The binder covers a long, mostly helical face of the target, the flagellar protein FliS from Sporosarcina. It is a strip of greasy side chains edged by lysines and by polar groups that can hydrogen-bond. The binder is a small helical protein that lays its second and third helices along this strip. No binding measurement stands behind anything written here: the structures and the effects of the edits are all computed.

Target sequence: MYIKRAIEVYQTTASTTTPTIDSIIQLLNEMSSLLSETQATTERVANPDVTEPLKKLQYVLFELMGVVDQRSEEGKRLVLQYVVINQSLLTVQLHKYYELLPEIREQLDQLAEAWSEARQNQRRERFTTNSL

Starting design: NNVINETIELKKKIEALLDIEDDPDKIAEYKRLIGLLDSLIIAAKASDDSPELRAELVRIGRGFLKDLEEILARVQ

Predicted starting complex, target first:
Amino acid sequence: MYIKRAIEVYQTTASTTTPTIDSIIQLLNEMSSLLSETQATTERVANPDVTEPLKKLQYVLFELMGVVDQRSEEGKRLVLQYVVINQSLLTVQLHKYYELLPEIREQLDQLAEAWSEARQNQRRERFTTNSL
Amino acid sequence: NNVINETIELKKKIEALLDIEDDPDKIAEYKRLIGLLDSLIIAAKASDDSPELRAELVRIGRGFLKDLEEILARVQ
């Protein structure tokens, strides 16, 4: 319930305002949790239908790519990580390689870590810019 | 570069299909495919000045385009 609602709130907010870095990190952790639930379903159900949760994750990733500063080295790596995750989600959808789900979860966790580093660098740059 | 040009060409093709489509399920799929292709174009711009990132993008992009073409064939 909470993960689905959080994704819905992010999608509405992204269409009207730019989300904060903290909310992006929380959303990525909730996406990782959604994949954990999806993985459990693939292990419990013989013919699972996971198409809709994976498509929802792809749409969230599209919105997240729109807020990345691609000029920084951190932003360039974030954009590439988004592409890797989207390709992996596509592979699961198209070829039913559910064994990829733990790897995608790890990539989402790495993406959340990368946003956390971008937040720390932004704080340092604000202090530096104000001093200079 | 060949991957980036193929991405742009596939995007143009799907945009043309989208322009004349009135089935809402197909419209949604075409928009999703365009979004995935746009993600590759964005990554291509981000990797312009990094040979390491460009090489990784080319490897990922070939598999990505193959899968996107397969999905497009299923939607049509």

In the starting model, binder helix 2 runs past the target's Lys55, Gln58, Tyr59, Phe62 and Met65. Glu29 forms a salt bridge with Lys55, Arg32 lies over Lys55 and Tyr59, and Leu36 reaches Phe62 and Leu90. In the loop that follows, Asp49 pairs with the target's Lys76. Binder helix 3 then covers Leu80, Val83, Val84, Gln87, Leu90 and Leu94, mainly through Leu57, Ile60, Phe64 and Asp67. This design is the first template.

### Trial 1: I42V + D49E + F64D + I71T

Under the I42V + D49E + F64D + I71T variant, interaction with the target is predicted to be strongly disfavoured, and the template stays. In the template, Ile42 on helix 2 touches Met65, Asp49 pairs with Lys76, and on helix 3 Phe64 covers Val83, Asn86, Gln87 and Leu90 while Ile71 rests on Leu90. The variant yields no placement reliable enough to read new contacts from. A likely contributor is F64D, which would set a charged group against a largely greasy patch, but the four edits cannot be separated.

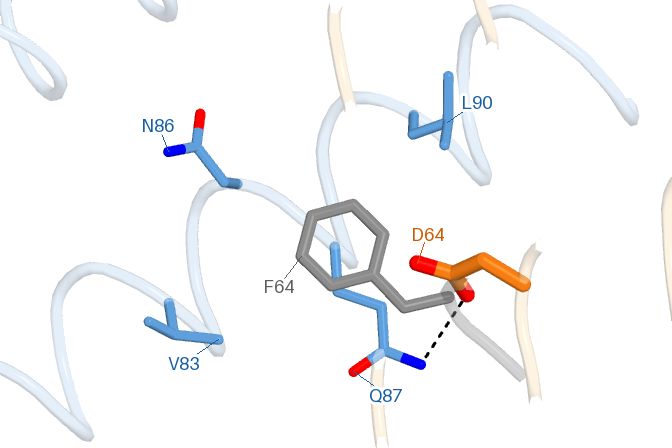
Close-up of F64D, with the old side chain in gray, the new one in orange and the target's Val83, Asn86, Gln87 and Leu90 in blue. Each close-up shows one of several predicted models, with close polar atoms joined by dashes; the text counts only contacts that most of the models share.

### Trial 2: R32D + D67V

With R32D + D67V, the binder is predicted to bind the target much less tightly, so the template is kept. Arg32, on helix 2, lies against Lys55 and Tyr59 and hydrogen-bonds to Gln58 and Gln93, despite sharing a positive charge with nearby Lys55. Asp67, on helix 3, touches Leu90 and Leu94 and hydrogen-bonds to His95. The model does not settle on a trustworthy pose for the variant. Valine cannot replace aspartate's side-chain hydrogen bond, which may be part of the cost; how much each edit contributes is unknown.

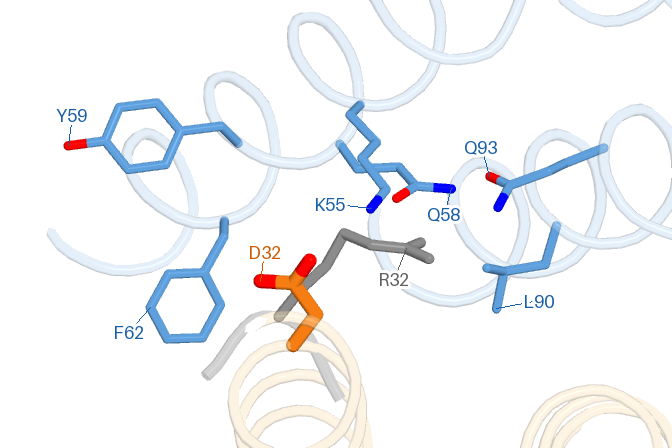
Close-up of R32D beside the target's Lys55, Gln58, Tyr59, Phe62, Leu90 and Gln93.

### Trial 3: I42T

The binder bearing I42T is predicted to engage the target about as tightly as the template does, and the template is retained. Residue 42 sits on helix 2 against the target's Met65, and threonine keeps that contact. Elsewhere, the binder's Ile71 picks up Leu94. Threonine is only a little smaller than isoleucine and still has a methyl group to offer, which probably explains why the swap is tolerated.

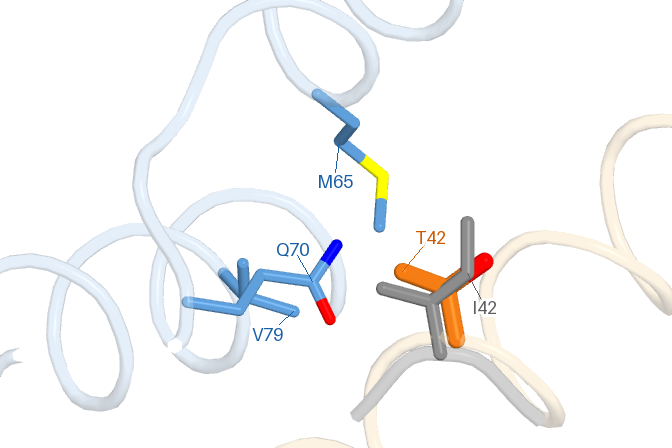
Close-up of I42T near the target's Met65, Gln70 and Val79.

### Trial 4: R32L + L57Y

Carrying R32L + L57Y, the binder forms a predicted interaction with the target that is far weaker than that of the template, which remains in place. Leu32 now touches Gln58 and Leu90, giving up Arg32's contacts with Lys55 and Tyr59 and its hydrogen bonds to Gln58 and Gln93. On helix 3, Tyr57 still covers Leu80 as Leu57 did, but neighbouring Glu56 lets go of it, and Asp67 loses its hydrogen bond to His95. Leu53 gains Lys76 and Ile71 gains Leu94. Leucine removes the like charge near Lys55 but has no polar group for the glutamines, a plausible part of the loss in this pair.

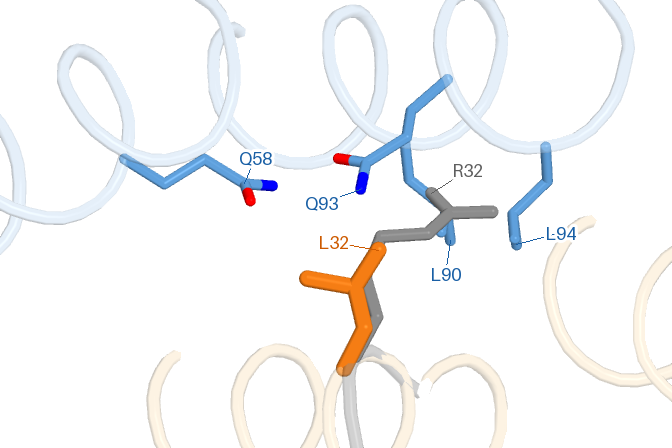
Close-up of R32L, the old binder laid onto the new pose, with the target's Gln58, Leu90, Gln93 and Leu94.

### Trial 5: G35L + D49W + E56W + R74M

Under the G35L + D49W + E56W + R74M variant, interaction with the target is predicted to be disfavoured, and the template does not change. On helix 2, Leu35 reaches Tyr59 and Phe62, where Gly35 only grazed Phe62. In the loop, Trp49 lies against the target's Glu73 and Lys76, replacing Asp49's salt bridge with Lys76. On helix 3, Trp56 covers Leu80 and Val84, where Glu56 touched Leu80 alone, while Met74 has little of Arg74's contact with Leu94. Asp38 gains Phe62, Leu36 loses it, and Asp67 drops its hydrogen bond to His95. The added bulk brings new contacts, but they may not repay the lost charge pairing and hydrogen bond. No single edit can be blamed.

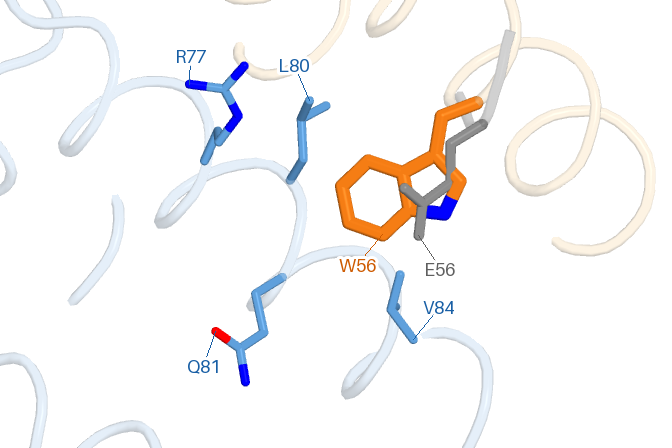
Close-up of E56W beside the target's Arg77, Leu80, Gln81 and Val84.

### Trial 6: A46M

With A46M, the binder is predicted to bind the target less tightly, and the template holds. Ala46 lies near the end of helix 2, against Lys76 and Val79. Met46 keeps Val79 but exchanges Lys76 for Gln70, in a loop of the target. As the edit stands alone, the drop belongs to it. The longer side chain probably fits less comfortably where the small alanine sat.

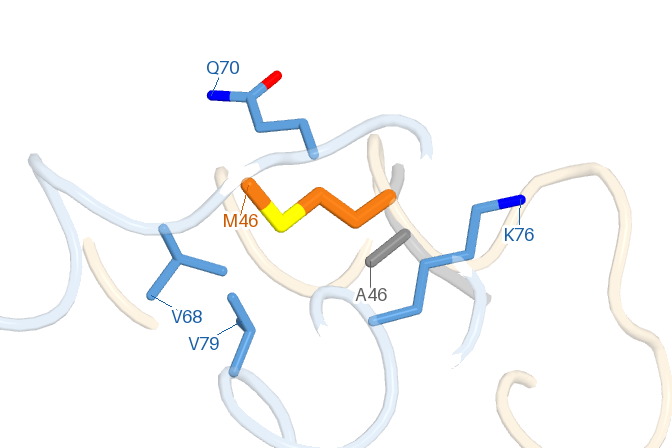
Close-up of A46M among the target's Val68, Gln70, Lys76 and Val79.

### Trial 7: E29D + R32S + E56R + L57F

The binder bearing E29D + R32S + E56R + L57F is predicted to engage the target far less tightly than the template does; the template stands. On helix 2, Asp29 keeps the salt bridge with Lys55, but Ser32 scarcely meets Lys55 and Gln58, and Arg32's hydrogen bonds are gone. On helix 3, Arg56 makes only marginal contact with Leu80 and Val84, while Phe57 still covers Leu80. Leu36 loses Phe62 and Asp67 loses its hydrogen bond to His95, against gains of Lys76 by Leu53 and Leu94 by Ile71. Serine is probably too short to do arginine's work, though the other edits may share the blame.

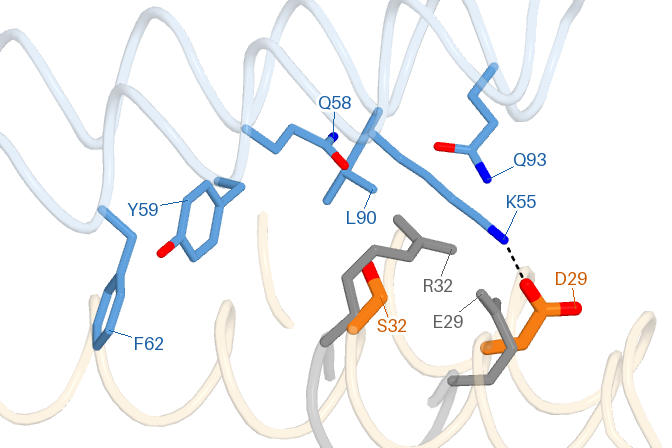
Close-up of R32S and E29D, with the target's Lys55, Gln58, Tyr59, Phe62, Leu90 and Gln93.

### Trial 8: E29Q + A46D

Carrying E29Q + A46D, the binder forms a predicted interaction with the target that is far weaker than that of the template, which is left as it was. Both positions are on helix 2: Glu29 pairs with Lys55, and Ala46 rests on Lys76 and Val79. The variant has no dependable pose, so its contacts cannot be compared. Glutamine is uncharged and cannot form a salt bridge with Lys55, which may account for some of the loss, but the pair does not show how the blame divides.

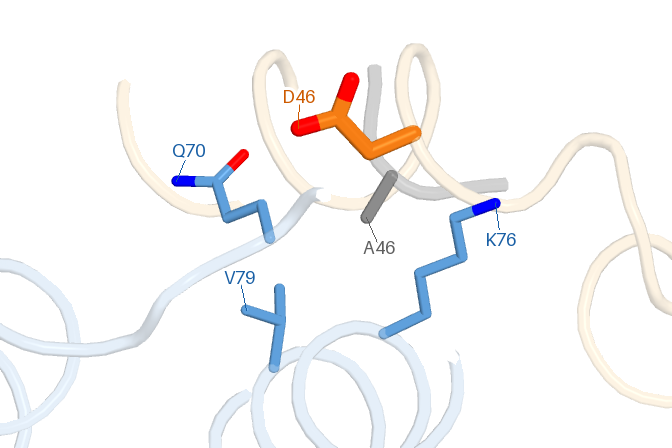
Close-up of A46D, the variant laid onto the earlier design's pose, with the target's Gln70, Lys76 and Val79.

### Trial 9: R32Y + I42T

Under the R32Y + I42T variant, interaction with the target is predicted to be favoured, and this design becomes the new template. Tyr32 covers Lys55, Gln58 and Tyr59 and keeps a hydrogen bond to Gln58, though the one to Gln93 is gone. Thr42 stays on Met65. Ser39 gains Phe62, Leu53 gains Lys76 and Ile71 gains Leu94, while Leu36 loses Asn86. I42T made little difference by itself, so R32Y probably matters more, although it is not tested alone. Tyrosine plausibly suits this spot because it joins an aromatic surface to a polar group without adding positive charge beside Lys55.

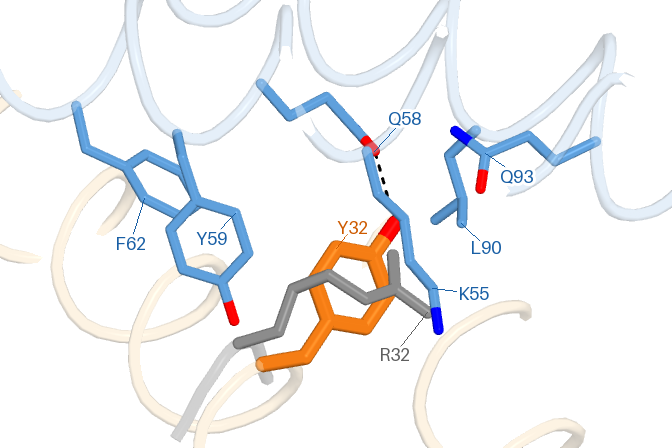
Close-up of R32Y over the target's Lys55, Gln58, Tyr59, Phe62, Leu90 and Gln93.

### Trial 10: E29D + D67K

With E29D + D67K, the binder is predicted to bind the target much less tightly, and the template from R32Y + I42T is kept. Asp29 again preserves the salt bridge with Lys55. On helix 3, Lys67 touches Gln87, Leu90, Thr91 and Leu94, a wider spread than Asp67 had, but the hydrogen bond to His95 disappears. Arg74 gains a hydrogen bond to the backbone of Leu94, and Ile71 loses Leu90. Extra contacts plainly do not rescue the design. Reversing the charge at 67 is a likely problem, though E29D is not excluded.

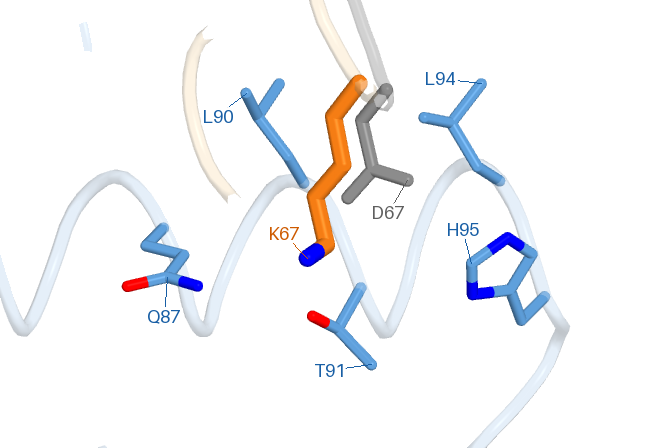
Close-up of D67K near the target's Gln87, Leu90, Thr91, Leu94 and His95.

### Trial 11: F64M

The binder bearing F64M is predicted to engage the target more tightly than the template does, and it becomes the template. Phe64, in the middle of helix 3, covers Val83, Asn86, Gln87 and Leu90; Met64 keeps only Gln87. Around it, Leu36 gains Asn86 and Leu53 gains Leu80, while Ile71 loses Leu90. The edit stands alone, so the improvement is its own, yet the contacts at 64 shrink and do not explain it. Methionine is greasy like phenylalanine but more flexible, which may let the neighbours settle better.

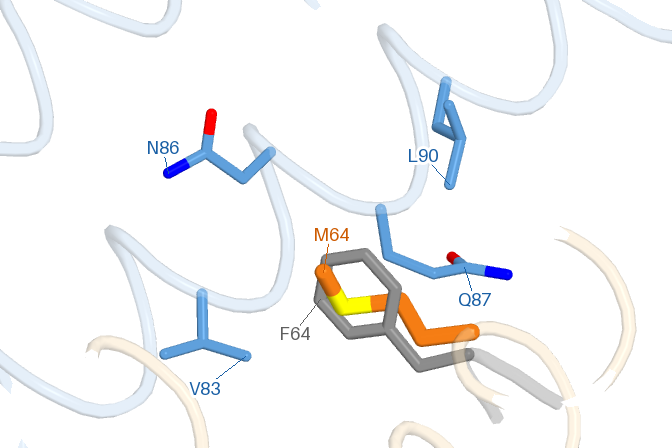
Close-up of F64M facing the target's Val83, Asn86, Gln87 and Leu90.

### Trial 12: D22T + I60V

Carrying D22T + I60V, the binder forms a predicted interaction with the target that roughly matches that of the template, so the template stays. Residue 22, in a loop, has no lasting contact with the target before or after. On helix 3, Val60 keeps Val84 and Gln87 and adds Val83. Glu52 gains a salt bridge with Arg77, Met64 gains Asn86 and Ile71 gains Leu90. These gains bring no clear predicted benefit. Valine is a slightly smaller version of the same greasy side chain, consistent with a mild effect.

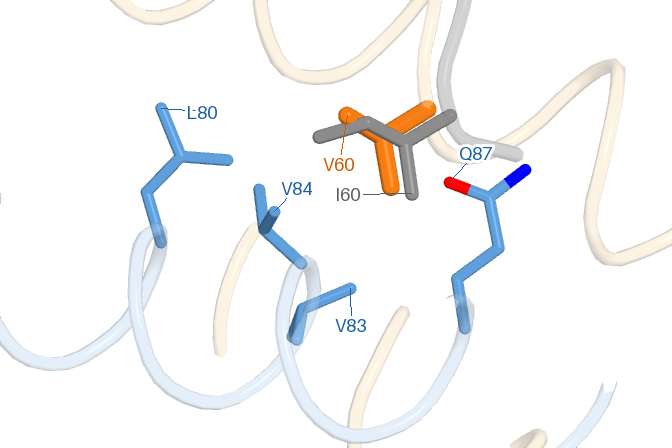
Close-up of I60V against the target's Leu80, Val83, Val84 and Gln87.

### Trial 13: N1H + Y32R + T42I + L53I

Under the N1H + Y32R + T42I + L53I variant, interaction with the target is predicted to be disfavoured, and the template is untouched. Residue 1 lies in a loop away from the target in both versions. Arg32 recovers the hydrogen bond to Gln93 and keeps the one to Gln58, but no longer lies against Gln58. Ile42 still meets Met65, and on helix 3 Ile53 adds Lys76 and Arg77 to Leu80. Leu36 gains Gln58 and Met64 gains Leu90, but Ala46 loses both Lys76 and Val79. Restoring a positive charge beside Lys55 may be part of the cost; the four edits remain entangled.

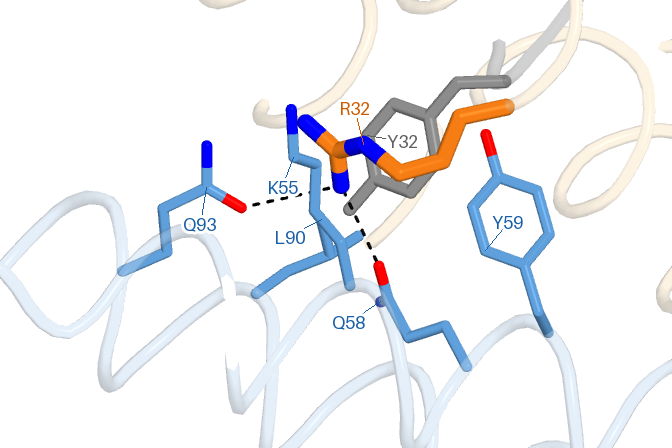
Close-up of Y32R beside the target's Lys55, Gln58, Tyr59, Leu90 and Gln93.

### Trial 14: M64G

With M64G, the binder is predicted to bind the target less tightly, and the template remains. Met64 rests on Gln87; Gly64 has only a faint contact with Gln87 and Leu90, and Leu36 loses Asn86. This edit is isolated, so the loss can be assigned to it. Glycine has no side chain with which to cover the target, the simplest likely explanation.

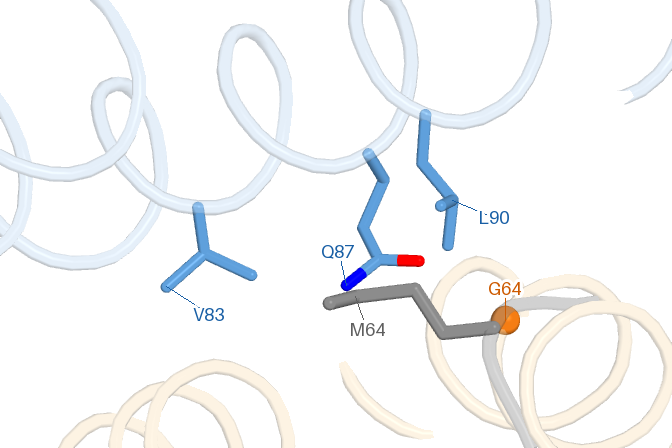
Close-up of M64G near the target's Val83, Gln87 and Leu90.

### Trial 15: E52D

The binder bearing E52D is predicted to engage the target about as tightly as the template does, which is therefore kept. Residue 52 is at the start of helix 3, near Arg77, but in the current template neither glutamate nor aspartate holds a steady contact with the target. The charge is the same and the side chain only slightly shorter, so a small effect is unsurprising.

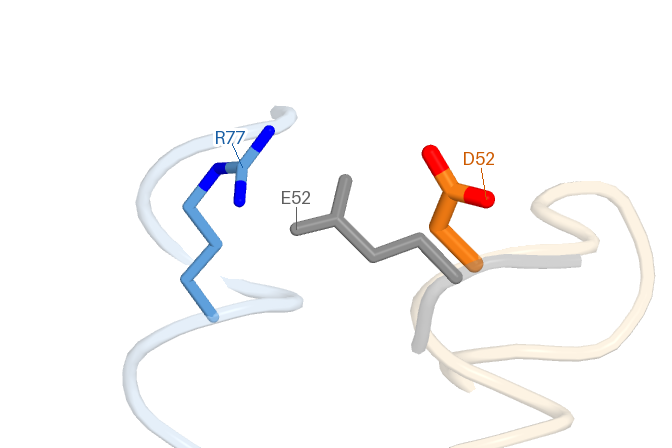
Close-up of E52D, with the target's Arg77.

### Trial 16: D38N + I60V + L68I + I71A

Carrying D38N + I60V + L68I + I71A, the binder forms a predicted interaction with the target that is stronger than that of the template, and it takes over as template. Residue 38, on helix 2, has no lasting contact either way. On helix 3, Val60 covers Val83 and Val84 but gives up Gln87, Ile68 grazes Leu90 as Leu68 did, and Ala71 rests on Leu94, which Ile71 only brushed. Met64 gains Asn86, Asp67 gains hydrogen bonds to Gln87 and Thr91, and Glu70 loses Leu94. The new hydrogen bonds may help, but the gain belongs to the set, not to any one edit.

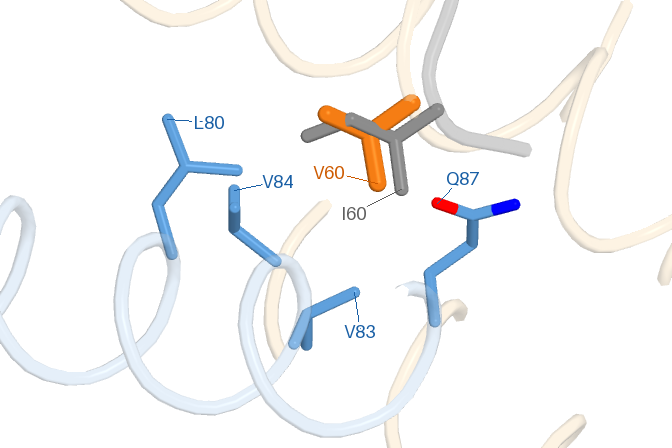
Close-up of I60V in the four-edit variant, with the target's Leu80, Val83, Val84 and Gln87.

### Trial 17: L36Y + A46L + E56D + L57I

Under the L36Y + A46L + E56D + L57I variant, interaction with the target is predicted to be strongly disfavoured, and the template is unchanged. On helix 2, Leu36 covers Phe62 and Asn86; Tyr36 gives up Phe62 for Gln58, Asn86 and Leu90, and hydrogen-bonds to the backbone of Leu90. Leu46 trades Lys76 for Met65, Gln70 and Val79. On helix 3, Asp56 keeps Leu80, but Ile57 barely reaches it. Asn38 gains Phe62, Ser39 exchanges Phe62 for a hydrogen bond to Asn86, and Ser50 gains Lys76. Tyr32 loses Tyr59 and its hydrogen bond to Gln58. The larger side chains at 36 and 46 may disturb their neighbours, but the edits are not separated.

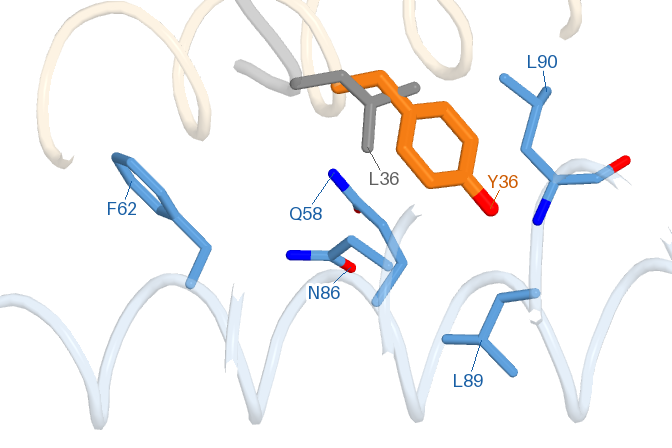
Close-up of L36Y among the target's Gln58, Phe62, Asn86, Leu89 and Leu90.

### The design that stands

The best design overall is the one from D38N + I60V + L68I + I71A, which also carries R32Y, I42T and F64M. It is predicted to bind far more strongly than the starting design.

Final design: NNVINETIELKKKIEALLDIEDDPDKIAEYKYLIGLLNSLITAAKASDDSPELRAELVRVGRGMLKDIEEALARVQ

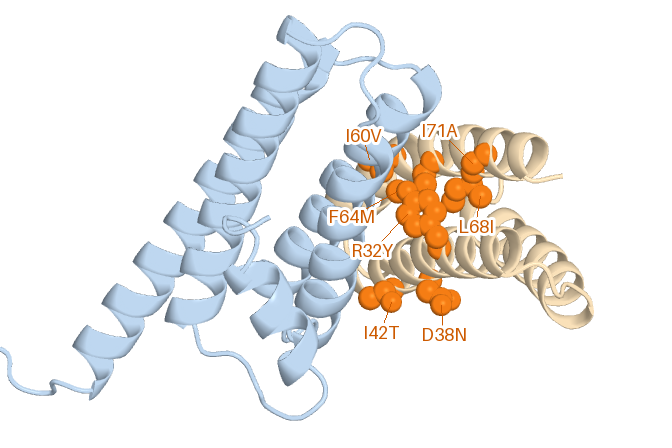
The whole final complex, with the target in pale blue, the binder in pale orange and the side chains that differ from the start as orange spheres.

### What this target wants from a binder

Along helix 2, the predictions favor an acid at 29 to meet Lys55 and a tyrosine at 32 to cover Lys55, Gln58 and Tyr59. Aspartate, leucine and serine at 32 all appear in much weaker combinations. Position 42 accepts isoleucine or threonine over Met65. Position 46 favors small alanine: methionine alone weakens the prediction, and leucine and aspartate occur only in designs that fare much worse. Leucine is the safer choice at 36, near Phe62 and Asn86, though tyrosine is tried there only among other edits.

In the loop, an acid at 49 suits Lys76; only aspartate appears in the favored designs. Along helix 3, leucine at 57 and valine or isoleucine at 60 suit the greasy stretch around Leu80, Val83 and Val84. Tyrosine, phenylalanine and isoleucine at 57 all come in much weaker groups. At 64, methionine is favored over phenylalanine, and glycine is worse than methionine. Aspartate at 67 is worth keeping for its hydrogen bonds to Gln87, Thr91 and His95, since valine and lysine there both belong to much weaker pairs.

The predictions advise against placing charge on the greasy strip, enlarging position 46 or stripping position 64 to glycine. They also warn against judging an edit by how many contacts it adds: several variants gain contacts and are still predicted to bind less well.